Side-chain changes in a nanobody modelled against a Solirubrobacter KTSC domain

The starting design was a 118-residue nanobody (VHH) directed at a KTSC domain-containing protein from Solirubrobacter, whose sequence here may represent a single domain. All structures and binding effects below were computed, and experiments might show something different.

Target sequence: MKRVEWQPCSSAAIDRYRYRAGALEIVFADSDEYYTFPCSEMLYEEFLVAPSKGRFVNGVLKPHAETLGWTPTPKPL

Starting nanobody sequence: EVQLQASGGGLVQPGGSLRLSCAASGIILSNYMVSWYRQAPGKQREVVATILLRGHTLYQDSVEGRFTISRDMAKNTVYLQMNSLKPEDTAVYFCNADDLSPSGTQYWGQGTQVTVSS

Structure prediction before any mutation:
Amino acid sequence: MKRVEWQPCSSAAIDRYRYRAGALEIVFADSDEYYTFPCSEMLYEEFLVAPSKGRFVNGVLKPHAETLGWTPTPKPL
Amino acid sequence: EVQLQASGGGLVQPGGSLRLSCAASGIILSNYMVSWYRQAPGKQREVVATILLRGHTLYQDSVEGRFTISRDMAKNTVYLQMNSLKPEDTAVYFCNADDLSPSGTQYWGQGTQVTVSS
Repeated sequence: MKRVEWQPCSSAAIDRYRYRAGALEIVFADSDEYYTFPCSEMLYEEFLVAPSKGRFVNGVLKPHAETLGWTPTPKPL
Repeated sequence: EVQLQASGGGLVQPGGSLRLSCAASGIILSNYMVSWYRQAPGKQREVVATILLRGHTLYQDSVEGRFTISRDMAKNTVYLQMNSLKPEDTAVYFCNADDLSPSGTQYWGQGTQVTVSS
């Protein structure tokens, strides 16, 4: 298993993110926790080019998780 | 002035097909995330299909395999092809364009009624 490093994010809403194996992990600003979102490689490419990654989480990733019956649960860093 | 015009709804029998169109003026739709929503009587509005900035598509599980969202950049129009329609697909359908910018600019079209009944 390759170790995947956290990527810093220059967003007011998101501190850093990490992608692996169909999942996008996000640490929100001022948080000691991360959330995991179902995310295909193609959807991750859309996240990377989004004008606002925070808006992408709220407008795309959260609704997508809901359509899959997924409830993102925070986990400690 | 920005306008989204959703059209193509109608009355069809179960198993039938319809194609909805969302034509835009005042914006270039390929610069937006475009989604189709629907709202059935007594229910909350729900997202059905989305096409993202790079063209990736997302679908609600209940319509995947039956509905296809696509765009025609030359006509500045996004389509929802609906095949194998079921009575449960009966709703008013709306298109939405969201630029996913920090300012959060969104536009909504007027609804178009889809009715599936025998």

Residues are numbered sequentially along each chain, without an antibody numbering scheme. The nanobody sat against a largely helical surface, mainly through two loops. In CDR2, Leu53, Arg54, Gly55 and His56 made backbone hydrogen bonds to the target's Glu46, while side chains from Leu52 to Leu58 covered nearby target residues, including Met42, Leu43, Val49 and Val60. In CDR3, Asp98 formed a salt bridge with the target's Arg55, and Leu100 paired its backbone with that of the target's Ser52. Met33 of CDR1 also rested on the target's Val60.

1. With Leu53Val + Gly104Glu, predicted binding was stronger, and this variant became the best design so far. In CDR2, the shorter valine gave up leucine's contact with the target's Pro51 but kept the backbone hydrogen bond to Glu46. In CDR3, Glu104 lay against the target's Arg55, which glycine had only grazed. An acidic group may suit that basic neighbour, but neither change was tried alone.

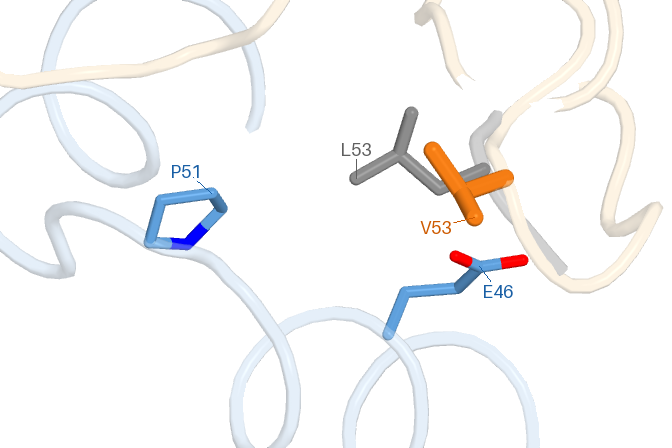
Leu53Val beside the target's Glu46 and Pro51, with the old side chain in gray, the new one in orange and target residues in blue. These views use one predicted model apiece and draw its polar contacts as dashes; a bond that most other predictions lack is treated as absent in the text.

2. Leu100Glu + Ser101Gly was expected to be a much weaker binder than the best design so far. Leu100 had paired with the backbone of the target's Ser52 and leaned on Arg55, to which Ser101 made a backbone hydrogen bond. The variant could not be placed reliably, so its contacts were unknown. A charge replacing leucine's hydrophobic surface, or a loop loosened by glycine, could have been responsible.

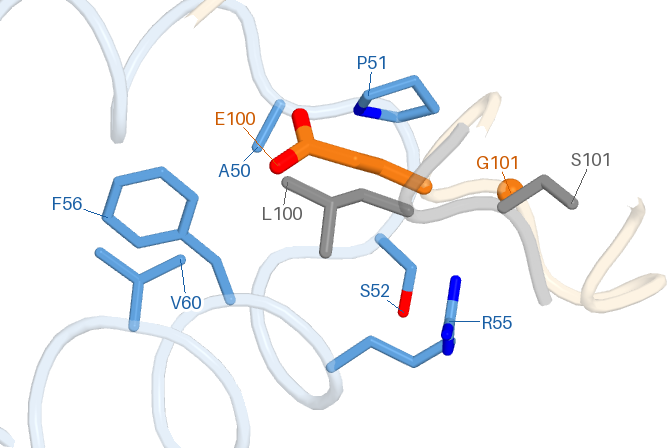
Leu100Glu + Ser101Gly, with target residues including Ser52, Arg55, Phe56 and Val60.

3. Predicted binding was far weaker after Leu52Ser + Gly55Arg. The binder's Leu52 had rested on the target's Glu46, Phe56 and Val60, and Gly55 had hydrogen-bonded to Glu46 through its backbone. No dependable arrangement emerged for the variant. Serine would cover less of the hydrophobic patch, and arginine might crowd a turn suited to glycine, although the two effects could not be separated.

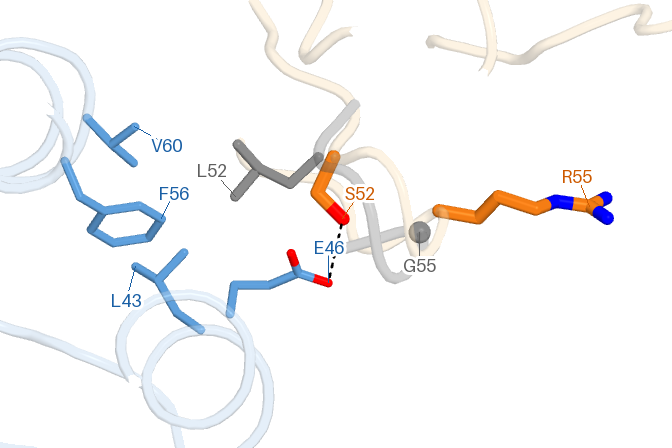
Leu52Ser + Gly55Arg near the target's Leu43, Glu46, Phe56 and Val60.

4. The Leu52Val + Ser101Met variant was predicted to bind more weakly, and its position on the target was uncertain. Valine is hydrophobic but shorter than leucine, and may not have reached the target's Phe56 and Val60. Methionine added bulk where the binder's backbone had bonded to the target's Arg55, which could also have contributed.

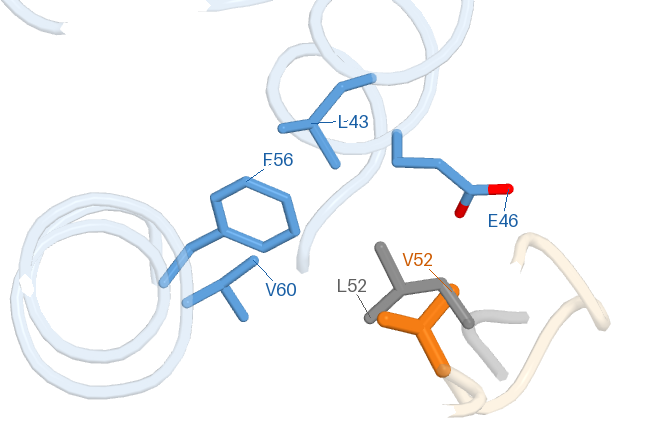
Leu52Val with the target's Leu43, Glu46, Phe56 and Val60.

5. Leu52Asp + Glu104Thr gave much weaker predicted binding, with no trustworthy model of the complex. In leucine's place, aspartate would bring a negative charge next to both the hydrophobic patch and the target's acidic Glu46, a plausible mismatch. However, the same variant also replaced the glutamate that had lain against the target's Arg55.

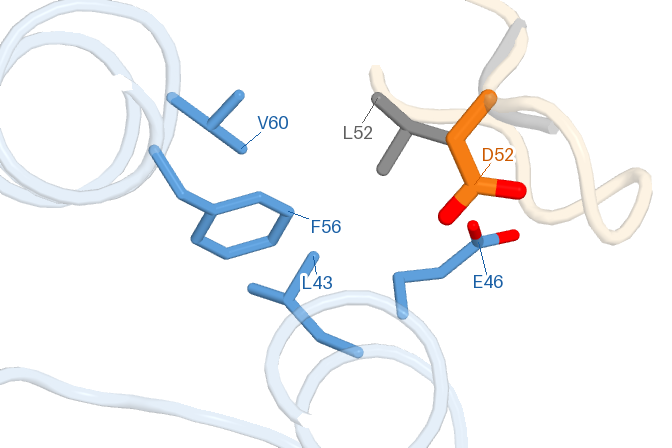
Leu52Asp, laid onto the earlier design's pose, with the target's Leu43, Glu46, Phe56 and Val60.

6. Leu52Gly alone was expected to make a far weaker binder. It removed the side chain that had spanned the target's Glu46, Phe56 and Val60, and the nanobody no longer had a well-defined placement. This isolated the importance of Leu52 and, in agreement with the serine, valine and aspartate variants, suggested that the patch needs a hydrophobic side chain of sufficient reach.

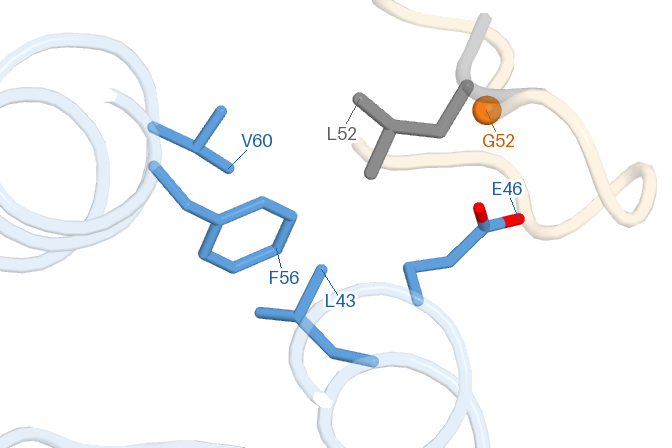
Leu52Gly and the target's Leu43, Glu46, Phe56 and Val60.

7. With Arg54Ser, the nanobody was predicted to bind more weakly. In the best design so far, this CDR2 arginine lay along the target's Glu45, Glu46 and Val49, forming a salt bridge with Glu45 and a backbone hydrogen bond to Glu46. Serine made only a hydrogen bond to Glu46, and the binder's Val53, Gly55 and His56 lost their backbone bonds to that residue. New contacts from the binder's Gln60 to the target's Thr67, and from Leu100 to the target's Val60, apparently did not compensate. A larger side chain here may help seat the whole loop.

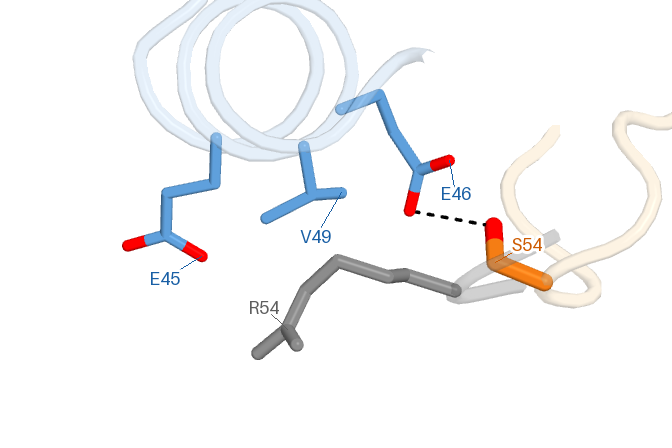
Arg54Ser beside the target's Glu45, Glu46 and Val49.

8. Predicted binding became far weaker with Asp98Lys. The CDR3 aspartate had formed a salt bridge with the target's Arg55, and lysine reversed its charge. The variant could not be positioned with confidence, but loss of the ion pair and repulsion between positive groups offered a likely explanation.

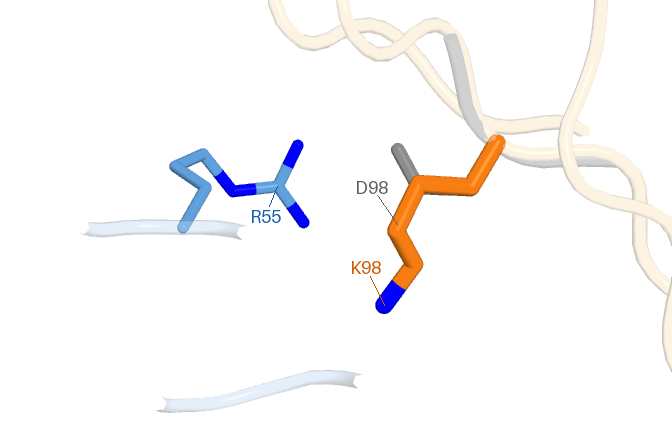
Asp98Lys, laid onto the earlier design's pose, with the target's Arg55.

9. Leu100Tyr was expected to be a weaker binder. Tyrosine kept the backbone pairing with the target's Ser52 and the contact with Arg55, and extended to the target's Phe56, Gly59 and Val60. These contacts did not explain the outcome, though they showed that touching more of the target need not improve a design.

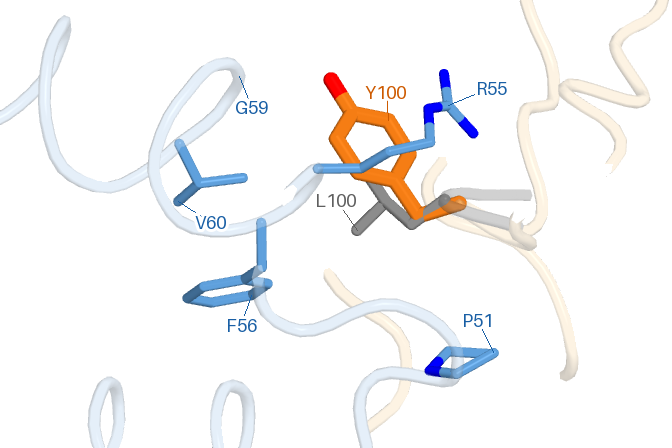
Leu100Tyr among the target's Pro51, Arg55, Phe56, Gly59 and Val60.

10. For Arg54Tyr, predicted binding was weaker. Tyrosine retained the backbone hydrogen bond to the target's Glu46 and still lay against Glu46 and Val49, but lost both the salt bridge and the side-chain packing with Glu45. A rigid ring may follow this helix surface less well than arginine's flexible chain.

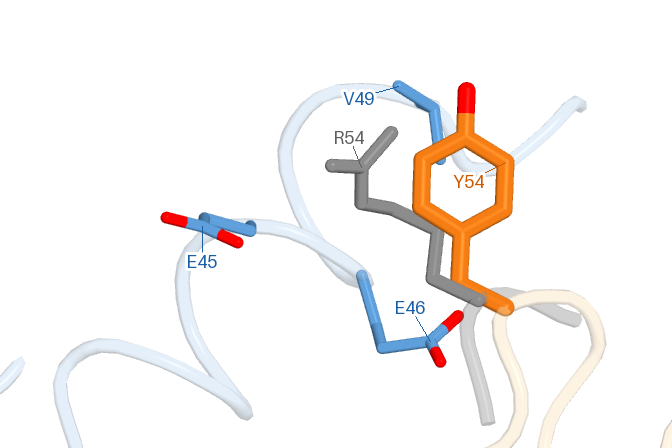
Arg54Tyr against the target's Glu45, Glu46 and Val49.

11. Arg54Tyr + Leu100Ala was predicted to bind much more weakly than the best design so far, and yielded no reliable complex. Since tyrosine alone had cost less, the further decline pointed to Leu100Ala. Alanine could in principle still pair with the backbone of the target's Ser52, so leucine's side chain, which had leaned on the target's Arg55, probably mattered in its own right.

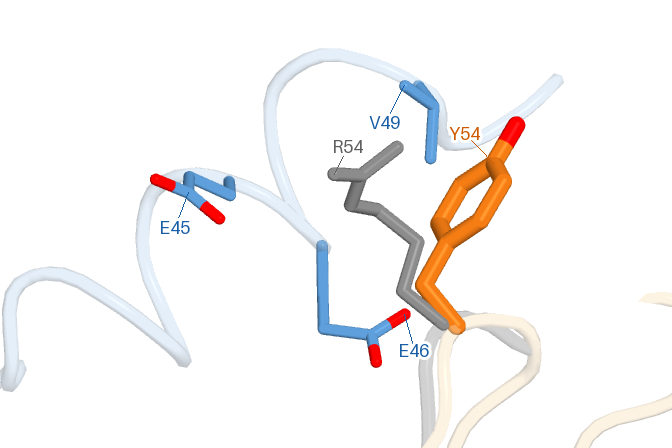
Arg54Tyr, laid onto the earlier design's pose, with the target's Glu45, Glu46 and Val49.

12. Arg54His made predicted binding far weaker, leaving the nanobody's placement unresolved. Histidine is shorter than arginine, polar and mostly uncharged at neutral pH. It may therefore have supplied neither the salt bridge to the target's Glu45 nor a suitable nonpolar surface for Val49.

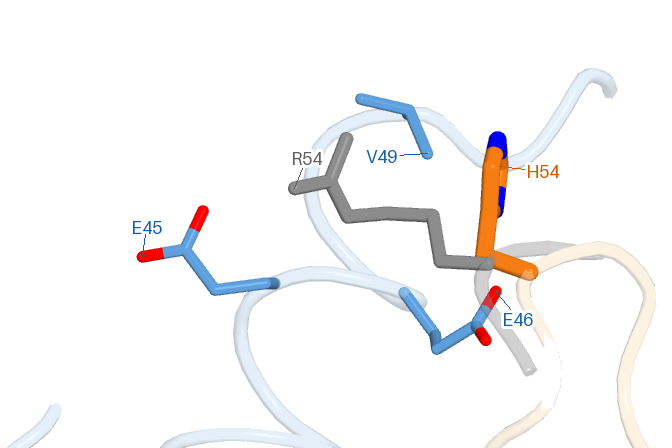
Arg54His next to the target's Glu45, Glu46 and Val49.

13. The Arg54Phe + Tyr59Leu variant was expected to be a weaker binder, and its contacts could not be established. Phenylalanine placed another ring where arginine had followed the target's helix, consistent with the tyrosine and histidine results. The binder's Tyr59 had only brushed the target's Thr67, but its replacement may still have played a part.

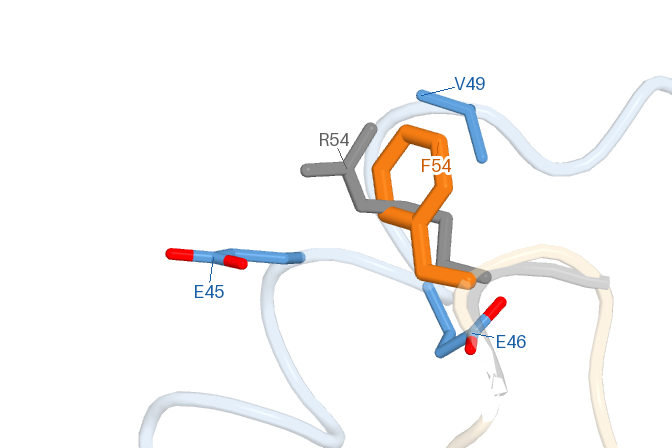
Arg54Phe with the target's Glu45, Glu46 and Val49.

14. His56Phe was predicted to bind more tightly and was carried forward as the best design so far. Like histidine, the CDR2 phenylalanine lay on the target's Met42, Leu43 and Glu46 and kept the backbone hydrogen bond to Glu46. Elsewhere, the binder's Met33 lost contact with the target's Val60. With no new partners, the gain plausibly came from a nonpolar ring better matched to methionine and leucine.

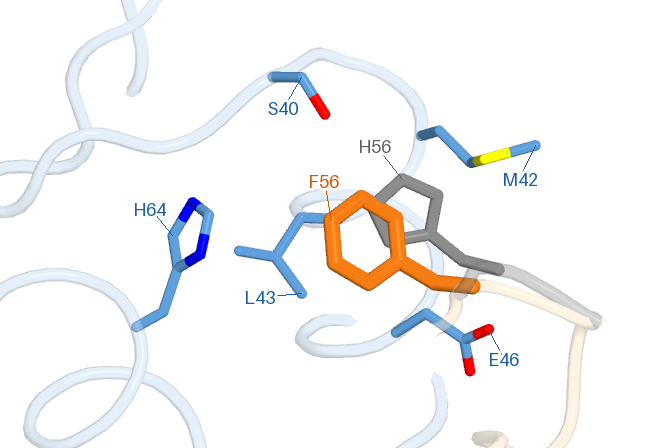
His56Phe among the target's Ser40, Met42, Leu43, Glu46 and His64.

15. With Arg54Leu + Glu104Gly, predicted binding was stronger, and both changes were retained. Leucine lost the salt bridge but preserved packing on the target's Glu45, Glu46 and Val49, along with the backbone hydrogen bond to Glu46. Position 104 returned to glycine and scarcely met the target's Arg55. Neither change could be credited alone, but the salt bridge was evidently dispensable in this setting. Leucine and arginine may share an aliphatic stretch that fits the helix better than serine or a ring does.

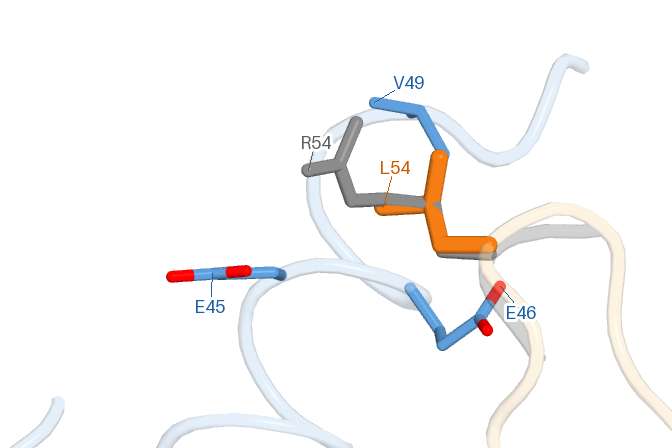
Arg54Leu along the target's Glu45, Glu46 and Val49.

16. Ser101Gly + Thr105Ile left predicted binding essentially unchanged and was not adopted. Glycine kept the backbone hydrogen bond to the target's Arg55, and neither residue at position 105 made lasting contact with the target. The binder's Asp99 gained a salt bridge with Arg55, while Pro102 lost contact with the target's Ser52. This tolerance of glycine suggested that Leu100Glu had been the more damaging change in variant 2, although the surrounding sequence differed.

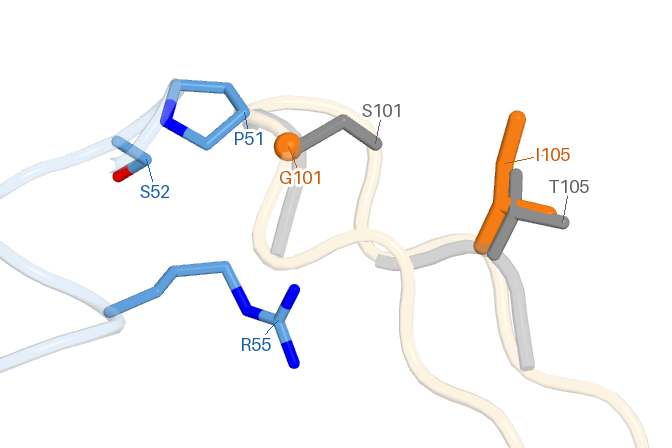
Ser101Gly + Thr105Ile with the target's Pro51, Ser52 and Arg55.

The best design overall was variant 15, which differed from the start by Leu53Val + Arg54Leu + His56Phe. Its predicted binding was far stronger than that of the starting design, and its interface was modelled with moderate confidence.

Final nanobody sequence: EVQLQASGGGLVQPGGSLRLSCAASGIILSNYMVSWYRQAPGKQREVVATILVLGFTLYQDSVEGRFTISRDMAKNTVYLQMNSLKPEDTAVYFCNADDLSPSGTQYWGQGTQVTVSS

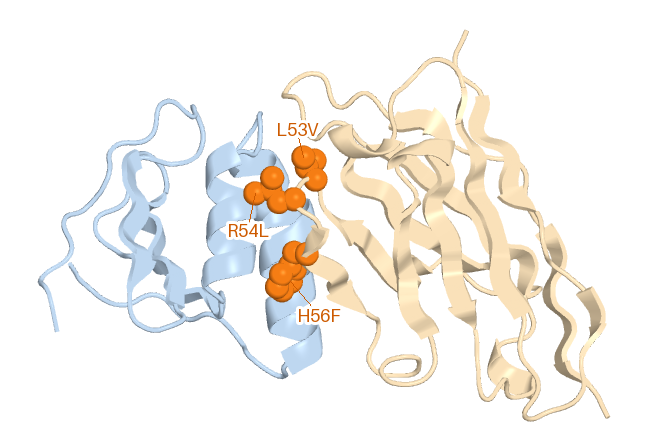
The whole final complex, with the target in pale blue, the binder in pale orange and the side chains that differ from the start as orange spheres.

For this target, the predictions favored a CDR2 whose backbone at positions 53 to 56 bonded to the target's Glu46, surrounded by well-fitted hydrophobic side chains. These were leucine at 52 over the target's Phe56 and Val60, an aliphatic chain at 54 along Glu45 and Val49, and phenylalanine at 56 over Met42 and Leu43. In CDR3, they favored aspartate at 98 opposite the target's Arg55 and leucine at 100, with its backbone paired to the target's Ser52. Binder positions 101, 104 and 105 appeared more tolerant. The predictions argued against small or charged residues at 52, serine or rings at 54, a positive charge at 98, and alanine, tyrosine or probably glutamate at 100.